The target was a putative toxin-antitoxin system toxin component of the PIN family, from Candidatus Bathyarchaeota archaeon.

Target sequence: MKPRLVVDTNVLLSGIFFEKGNEAQVLKLVLEDRVGLLASLETLEELRETLARPKFHLSPPMSLAMFQAILGKCEVVLNTTEAEIRCRDKDDQKFLDCAHTGRADYLVTGDPDLLDMRQVGRTRILRAAELIRELKENGTRKRSDQGSLPKLKPSVREKHDRFD

Starting minibinder sequence: MSPEDALKLIRLWFRLASEEGLSLEEFGDRMKGEDPELIRSFRRFALENGMSPEDFAEFVRMQFGVDVPVN

Here is the predicted structure of the unmutated complex.
């Protein structure tokens, strides 16, 4: 069964601009339809606005082309409802709400505030690296997986600011 | 041009700008000014990395607003 992800905006942007790394692998899986990408109107609007920011230097037609490529892979979640647990960062709540309403398996992010929550409802919150590792293990050891999810280790808090 | 090819060209642009010691703004200004040495270097870099001349020309037009020869 194909995993269904909510992916935060910075992970998607990192995947677009940096070929090396787990974020690029997540984006590759999305484009190859190996995972489902969930998005809401709110998360899509953030993606569109962020791709258009001057610091990324994309022309308007290039920014639109990238947005349309990702939008074309999205399952759009409508009428989002607030997740049962609120994130401290108001700007990140939209990803939790999208994951809650869409019944996502994973929320992929580098944001320490989201990562510190570990799991909300059925949605596990993890870094791109951890997602890639989990998908490889599930693909090779599917019949031995008894439904327990590995506990994520605490990580050093880091900002996702790779774009200056 | 496919989304995958657009991604590759964006990444090649960023990589070449870094290797040349240019900010993306400086790179863009020189491309818009049709600097023949930079255009030739970027084209060579793109073709060496598997991009077609048609995709390169389309990218340069879309990103920098410049028409370059396909051949």
């Amino acid at each position: 069964m194909k995993p269904r992800l909510v992916v935060d905006t910075n992970v998607l942007l990192s995947g677009i601009f940096f070929e090396k790394g787990n974020e690029a692998q997540v984006l590759k899986l999305v484009l190859e339809d190996r995972v489902g990408l969930l998005a809401s109107l709110e998360t899509l609007e953030e993606l569109r606005e962020t791709l258009a920011r001057p610091k990324f230097h994309l022309s308007p037609p290039m920014s639109l082309a990238m947005f349309q490529a990702i939008l074309g892979k999205c399952e759009v979640v409508l009428n989002t409802t607030e997740a049962e647990i609120r994130c401290r960062d108001k700007d990140d709540q939209k990803f939790l709400d999208c994951a809650h309403t869409g019944r996502a398996d994973y929320l992929v992010t580098g944001d320490p505030d989201l990562l510190d929550m570990r799991q909300v409802g059925r949605t596990r919150i993890l870094r791109a690296a951890e997602l890639i590792r989990e998908l490889k293990e599930n693909g090779t050891r599917k019949r031995s997986d008894q439904g327990s999810l590995p506990k994520l280790k605490p990580s050093v808090r880091e900002k996702h600011d790779r774009f200056d | 041009m496919s989304p995958e090819d657009a991604l590759k060209l964006i990444r090649l642009w960023f990589r070449l700008a870094s290797e040349e010691g240019l900010s993306l703004e400086e790179f863009g200004d020189r491309m818009k000014g049709e600097d023949p040495e930079l255009i030739r270097s970027f084209r060579r870099f793109a073709l060496e990395n598997g991009m077609s001349p048609e995709d390169f020309a389309e990218f340069v037009r879309m990103q920098f607003g410049v028409d370059v020869p396909v051949n």

Nothing was measured at the bench: every structure and outcome here was a computational prediction.

Trial 1 changed the binder's Glu25 to Gln in helix 2, where the glutamate only grazed target His57. There was reason to expect weaker binding from this substitution, so the starting design remained the parent sequence. Gln25 kept the same marginal contact. Removing a negative charge may have mattered, but the contacts did not explain the decline.

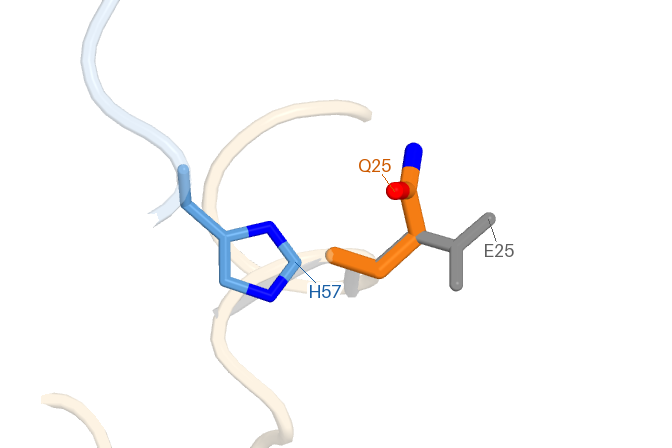
Glu25 to Gln beside target His57, with the old side chain in gray, the new one in orange and the target in blue. Here and below, any dashes link polar atoms that lie close in one sampled model; a bond that most other predictions lack is treated as absent in the text.

Trial 2 combined Leu7 to Ile and Arg11 to His in binder helix 1. Leu7 had rested against target Ile16, Leu27 and Met66, while Arg11 had hydrogen-bonded to the backbone of target Gly15 and Ile16 and touched Glu19. In this variant the predicted interaction was greatly strengthened, and it became the parent sequence.

His11 kept both backbone bonds and lay against target Phe17, Phe18 and Glu19, whereas Ile7 contacted only Ile16. Elsewhere, binder Glu4 reached target Leu31, and binder Ile10 left target Met62. The compact imidazole ring plausibly suited a site offering both backbone polar groups and aromatic neighbors, though neither substitution could be credited alone.

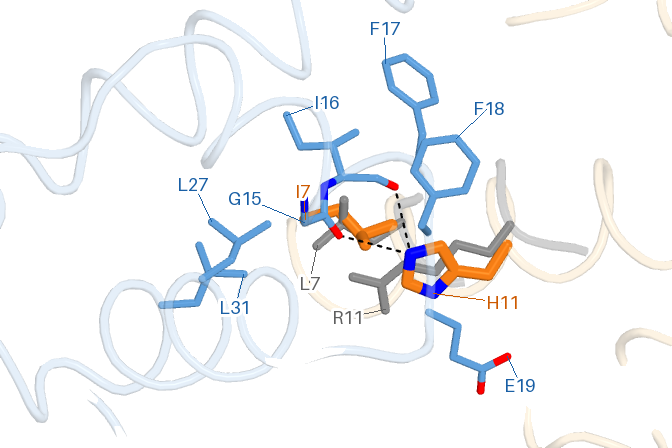
Leu7 to Ile and Arg11 to His, with target residues Gly15 through Glu19, Leu27 and Leu31.

Trial 3 made Phe59 to Ile and Met62 to Val in binder helix 4. Phe59 had leaned on the target's Met62. The binder's own Met62 had touched target Pro61 and Met62 and bonded through its backbone to target Ser59. Basically, the pair pushed predicted binding sharply downward and was discarded.

Val62 retained the methionine's contacts, but Ile59 scarcely reached target Met62, which binder Gln63 now touched. Binder Ile7 and Ile10 lost target Ile16 and Met66, respectively. Shorter, beta-branched side chains may have filled this hydrophobic patch poorly or unsettled the helix.

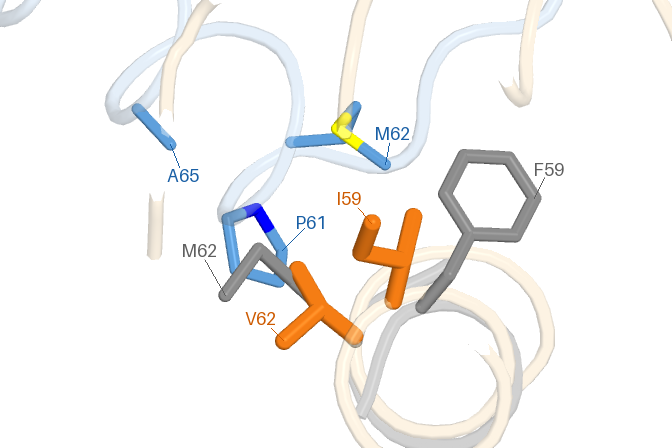
Phe59 to Ile and Met62 to Val, with target Pro61, Met62 and Ala65.

Trial 4 changed only Phe59 to Tyr, at the binder ring resting on target Met62. The variant was expected to bind far more weakly than the parent sequence and was set aside. Tyr59 still met that methionine, as did binder Gln63 now, so no lost contact accounted for the result. One possibility was that the added hydroxyl was costly to place in nonpolar surroundings.

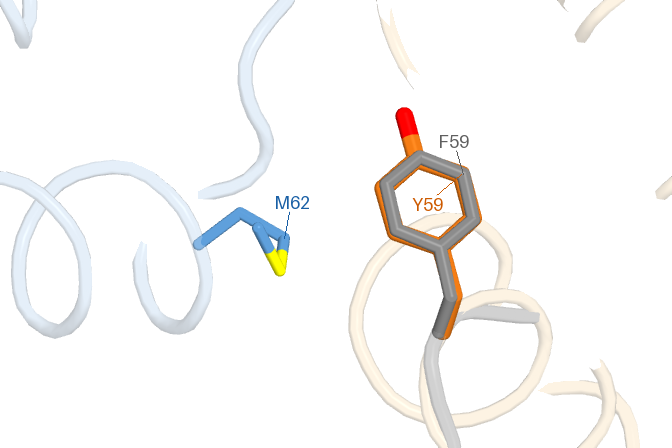
Phe59 to Tyr next to target Met62.

Trial 5 introduced Arg15 to Met in binder helix 1, where the arginine formed a salt bridge with target Glu19. Adding this substitution was predicted to make binding much weaker, and Arg15 stayed. Met15 only brushed the glutamate. Methionine is long and flexible but uncharged, which pointed to the missing charge pair as the likely cause.

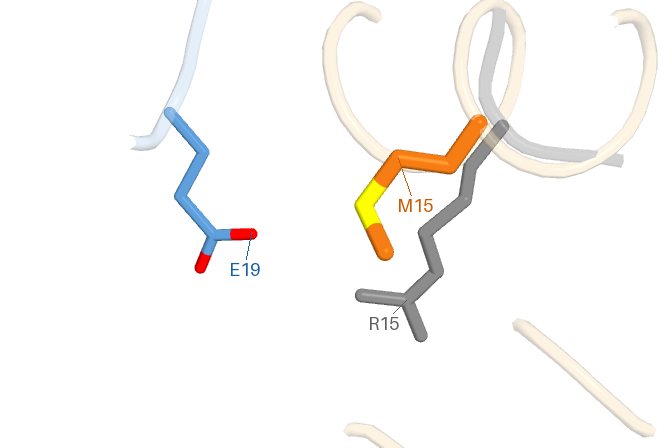
Arg15 to Met next to target Glu19.

Trial 6 tested Gln63 to Ser in binder helix 4. The glutamine had hydrogen-bonded to the backbone of target His57 and Ser59 while lying along Leu58 and Ser59. This variant was one to drop, with far worse computed binding. Ser63 made neither bond and had only glancing contact with target Ser59 and Met62. Serine can form hydrogen bonds, but it was probably too short to reach this loop's backbone.

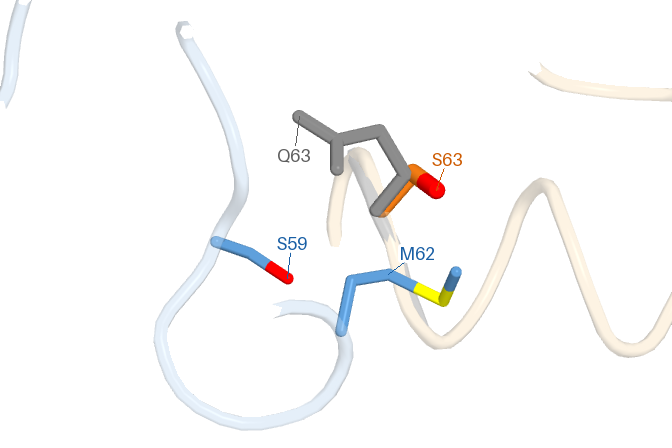
Gln63 to Ser near target Ser59 and Met62, with the old binder laid onto the new pose.

Trial 7 changed Ile7 to Tyr, at a helix 1 position that touched target Ile16. There was reason to expect much weaker binding, so the parent sequence kept Ile7. The tyrosine spread across target Ile16, Leu27, Leu31 and Met66, but binder His11 lost its bond to the backbone of target Gly15. The bulky ring may have nudged the helix out of its preferred position, a cost that broader packing apparently did not repay.

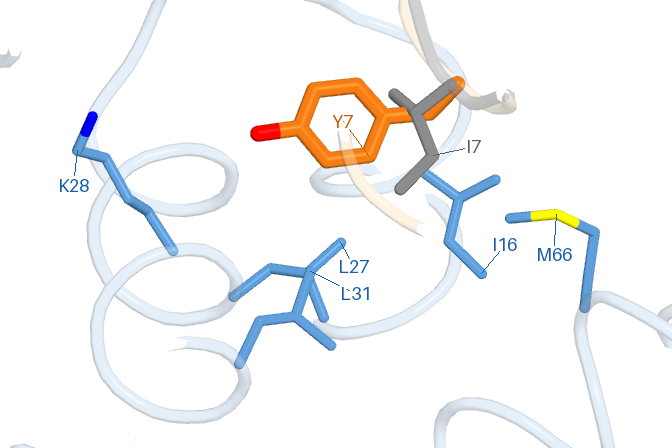
Ile7 to Tyr among target Ile16, Leu27, Lys28, Leu31 and Met66, with the old binder overlaid on the new pose.

Trial 8 made Arg15 to Leu, replacing the binder's salt-bridge partner for target Glu19. In this variant the modelled interaction was greatly weakened, and it was not retained. Leu15 had no consistent contact with the target, and binder Ile7 came away from target Ile16. As with methionine, a nonpolar side chain seemed a poor match for the acidic residue opposite.

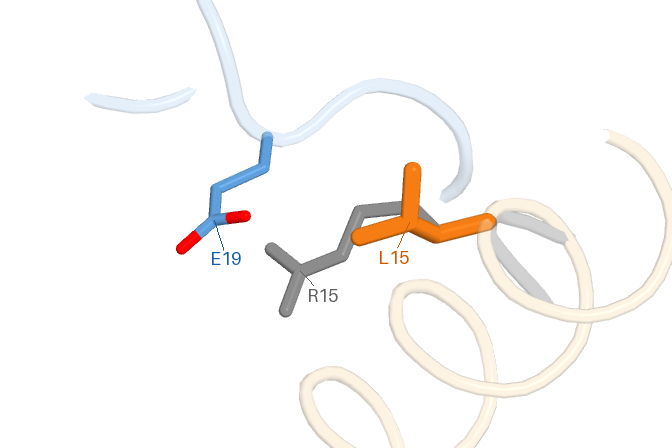
Arg15 to Leu, shown with target Glu19.

Trial 9 paired Trp13 to His in helix 1 with Met62 to Val in helix 4. Trp13 had lain against target His57, and binder Met62 had contacted target Ser59, Pro61 and Met62. Together they pushed predicted binding downward, leaving the parent sequence unchanged.

His13 found no lasting partner, while Val62 again preserved the packing and the backbone bond, which needs no particular side chain. Binder Ile7 lost target Ile16, and binder Gln63 lost target Leu58. The smaller ring at position 13 may have lacked reach, but the valine could also have contributed.

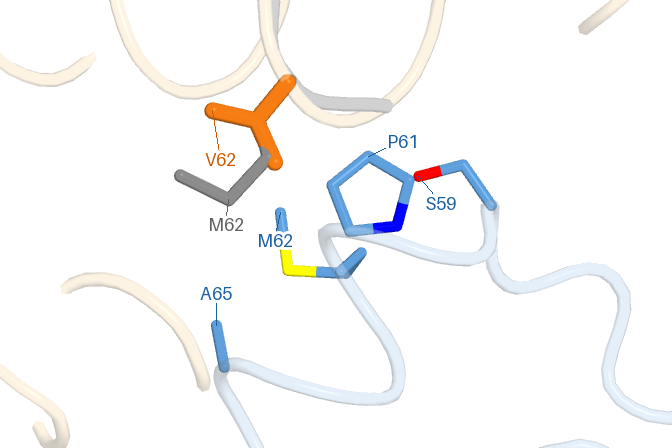
Met62 to Val with target Ser59, Pro61, Met62 and Ala65.

Trial 10 combined Trp13 to Ser and Gln63 to Asn. Both binder residues had engaged one target loop, Trp13 at His57 and Gln63 from His57 through Ser59. The variant was expected to show far weaker binding than the parent sequence and was rejected. It could not be placed reliably on the target, so its contacts were unknown. Shortening both side chains may have removed too much support from that loop.

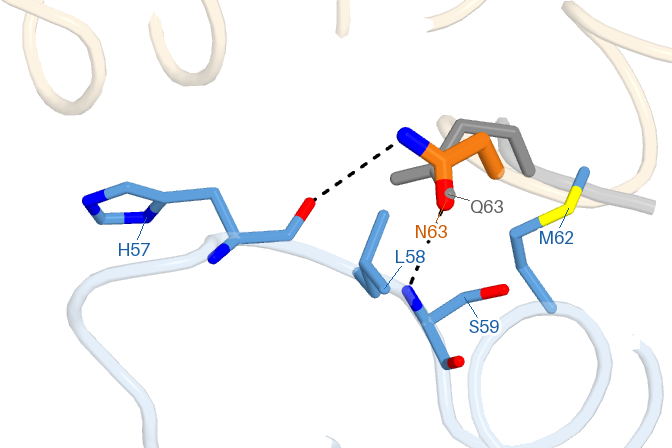
Gln63 to Asn, one of the paired substitutions, with target His57, Leu58, Ser59 and Met62.

Trial 11 made Gln63 to Asn alone, replacing the amide that bonded to the backbone of target His57 and Ser59. Putting it into the binder was predicted to weaken binding, and Gln63 stayed. Asn63 kept the Ser59 bond and touched target Met62, but gave up the His57 bond and the packing along the loop. An amide one carbon shorter apparently did only part of the job. The milder decline than in trial 10 suggested that Trp13 to Ser had added to the damage there.

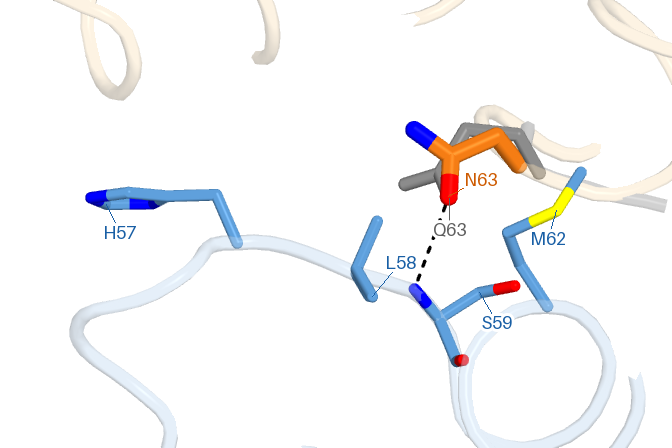
Gln63 to Asn alone, with target His57, Leu58, Ser59 and Met62.

Trial 12 introduced Arg15 to Tyr and Met62 to Trp. Arg15 had paired with target Glu19, and binder Met62 had bonded to target Ser59 and rested on Pro61 and Met62. The variant was a drop, predicted to bind much worse.

Tyr15 touched target Pro154 in place of the salt bridge, and binder Leu12 met target Leu152, both outside the main site. Trp62 kept target Ser59 and Pro61 but lost Met62. The broken salt bridge was a likely contributor, given trials 5 and 8, although the tryptophan's share could not be separated.

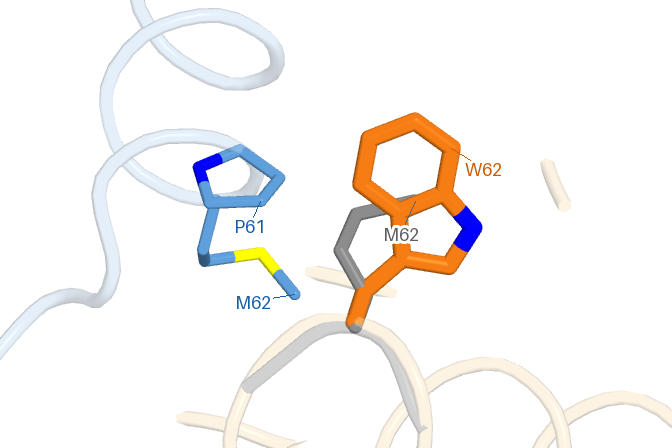
Met62 to Trp near target Pro61 and Met62, with the old binder laid onto the new pose.

Trial 13 changed Glu25 to Lys, reversing the charge of the helix 2 residue that skimmed target His57. There was reason to expect weaker binding, and the substitution was not carried forward. Lys25 stayed at the fringe of His57, while binder Lys8 gained a salt bridge to target Glu19. These contacts offered no explanation. Since glutamine had also fared worse, the negative charge may have helped through longer-range electrostatics or by stabilizing the binder.

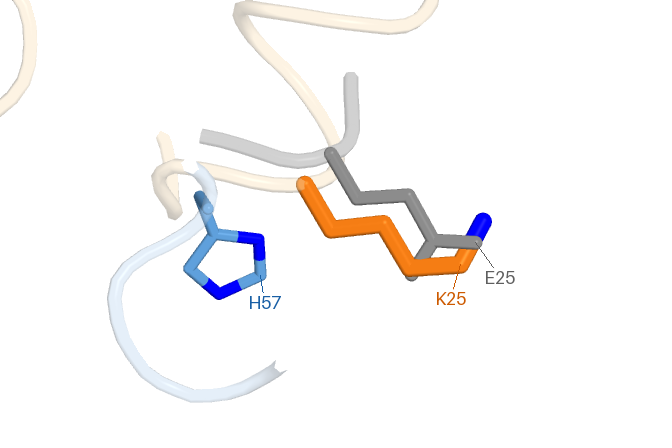
Glu25 to Lys beside target His57.

Trial 14 combined His11 to Arg and Trp13 to Phe in helix 1. His11 had bonded to the backbone of target Gly15 and Ile16 and touched Phe17, Phe18 and Glu19, while Trp13 had met target His57. In this variant the predicted interaction was roughly preserved, and the parent sequence stood.

Arg11 kept both bonds but packed only against Glu19, and Phe13 hardly reached His57. Binder Ile10 gained target Leu58 and Met62, and binder Gln63 also gained that methionine, perhaps offsetting the losses. Histidine thus appeared dispensable in this combination, hinting that Ile7 had mattered in trial 2.

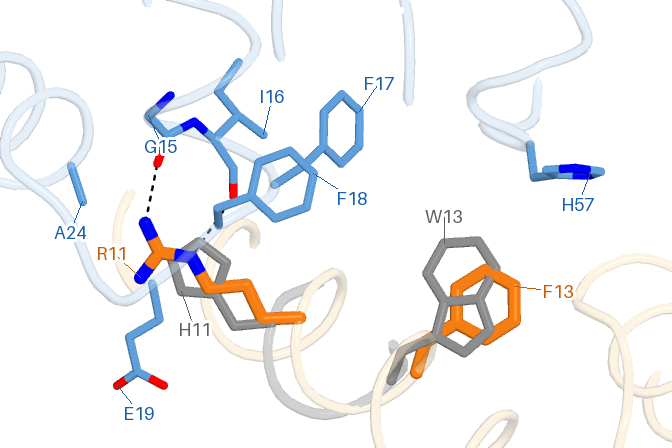
His11 to Arg and Trp13 to Phe, with target Gly15 through Glu19, Ala24 and His57.

Trial 15 made His11 to Leu, at the binder residue that bonded to target Gly15 and Ile16 and lay along Phe17 through Glu19. Basically, this drove computed binding steeply downward, so His11 stayed.

Leu11 touched only target Ile16, and the binder shifted. Its Met1, Pro3 and Ile7 met target Met62, Gln68 and Leu31, respectively, while its Glu4, Ile7 and Ile10 lost target Leu31, Ile16 and Phe17. Unlike histidine and arginine, leucine has no side-chain hydrogen-bond donor, suggesting that those bonds had held helix 1 in register.

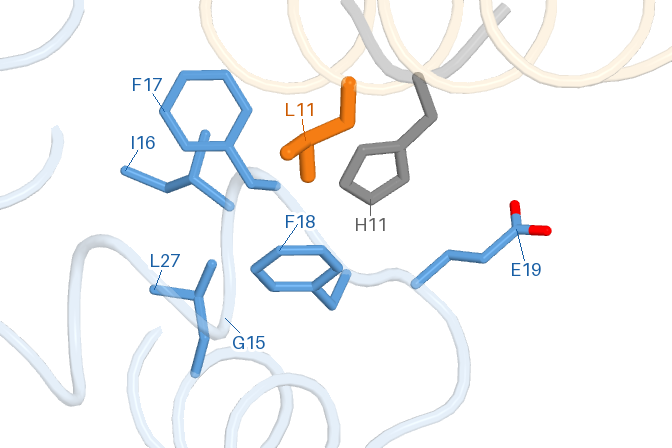
His11 to Leu with target Gly15 through Glu19 and Leu27.

Trial 16 tested Phe14 to Tyr in binder helix 1, where the ring sat against target Phe17. The variant was expected to bind more strongly than the parent sequence and replaced it. Tyr14 kept the Phe17 contact and added a hydrogen bond to the backbone of target Phe56, while binder Trp13 gained target Leu58. The hydroxyl probably helped because it found a partner without sacrificing aromatic packing. The same substitution at position 59 had made no such bond to the target.

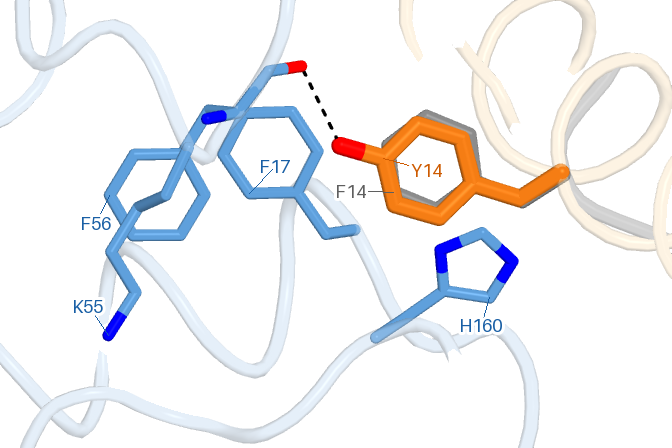
Phe14 to Tyr with target Phe17, Lys55, Phe56 and His160, the old binder overlaid on the new pose.

The best design overall carried Leu7 to Ile, Arg11 to His and Phe14 to Tyr. It was predicted to bind far better than the starting design, with a confidently modelled interface.

Final sequence: MSPEDAIKLIHLWYRLASEEGLSLEEFGDRMKGEDPELIRSFRRFALENGMSPEDFAEFVRMQFGVDVPVN

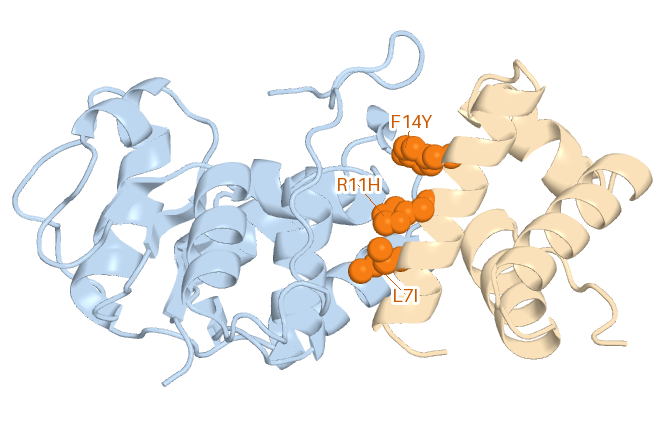
The whole final complex, with the target in pale blue, the binder in pale orange and the side chains that differ from the start as orange spheres.

Taken together, the predictions favored a binder whose helices 1 and 4 covered the target's hydrophobic surface and hydrogen-bonded to its exposed backbone. The preferred polar anchors were a donor such as His or Arg at binder position 11 for target Gly15 and Ile16, Tyr14 for target Phe56, and the full reach of Gln63 for target His57 and Ser59. Arg15 supplied the positive charge opposite target Glu19.

Around these anchors, the predictions favored a medium-sized aliphatic residue, Ile7, which in the final model lay against target Ile16, Leu27 and Met66 beside the untested binder Ile10. They also favored a large aromatic at position 13 near target His57, binder Phe59 and Met62 against target Met62, and an acidic Glu25 at the edge, although positions 13 and 62 were only changed in pairs. The changes to avoid were nonpolar replacements at 11 or 15, shorter side chains at 63, tyrosine at 7 or 59, and loss of the negative charge at 25.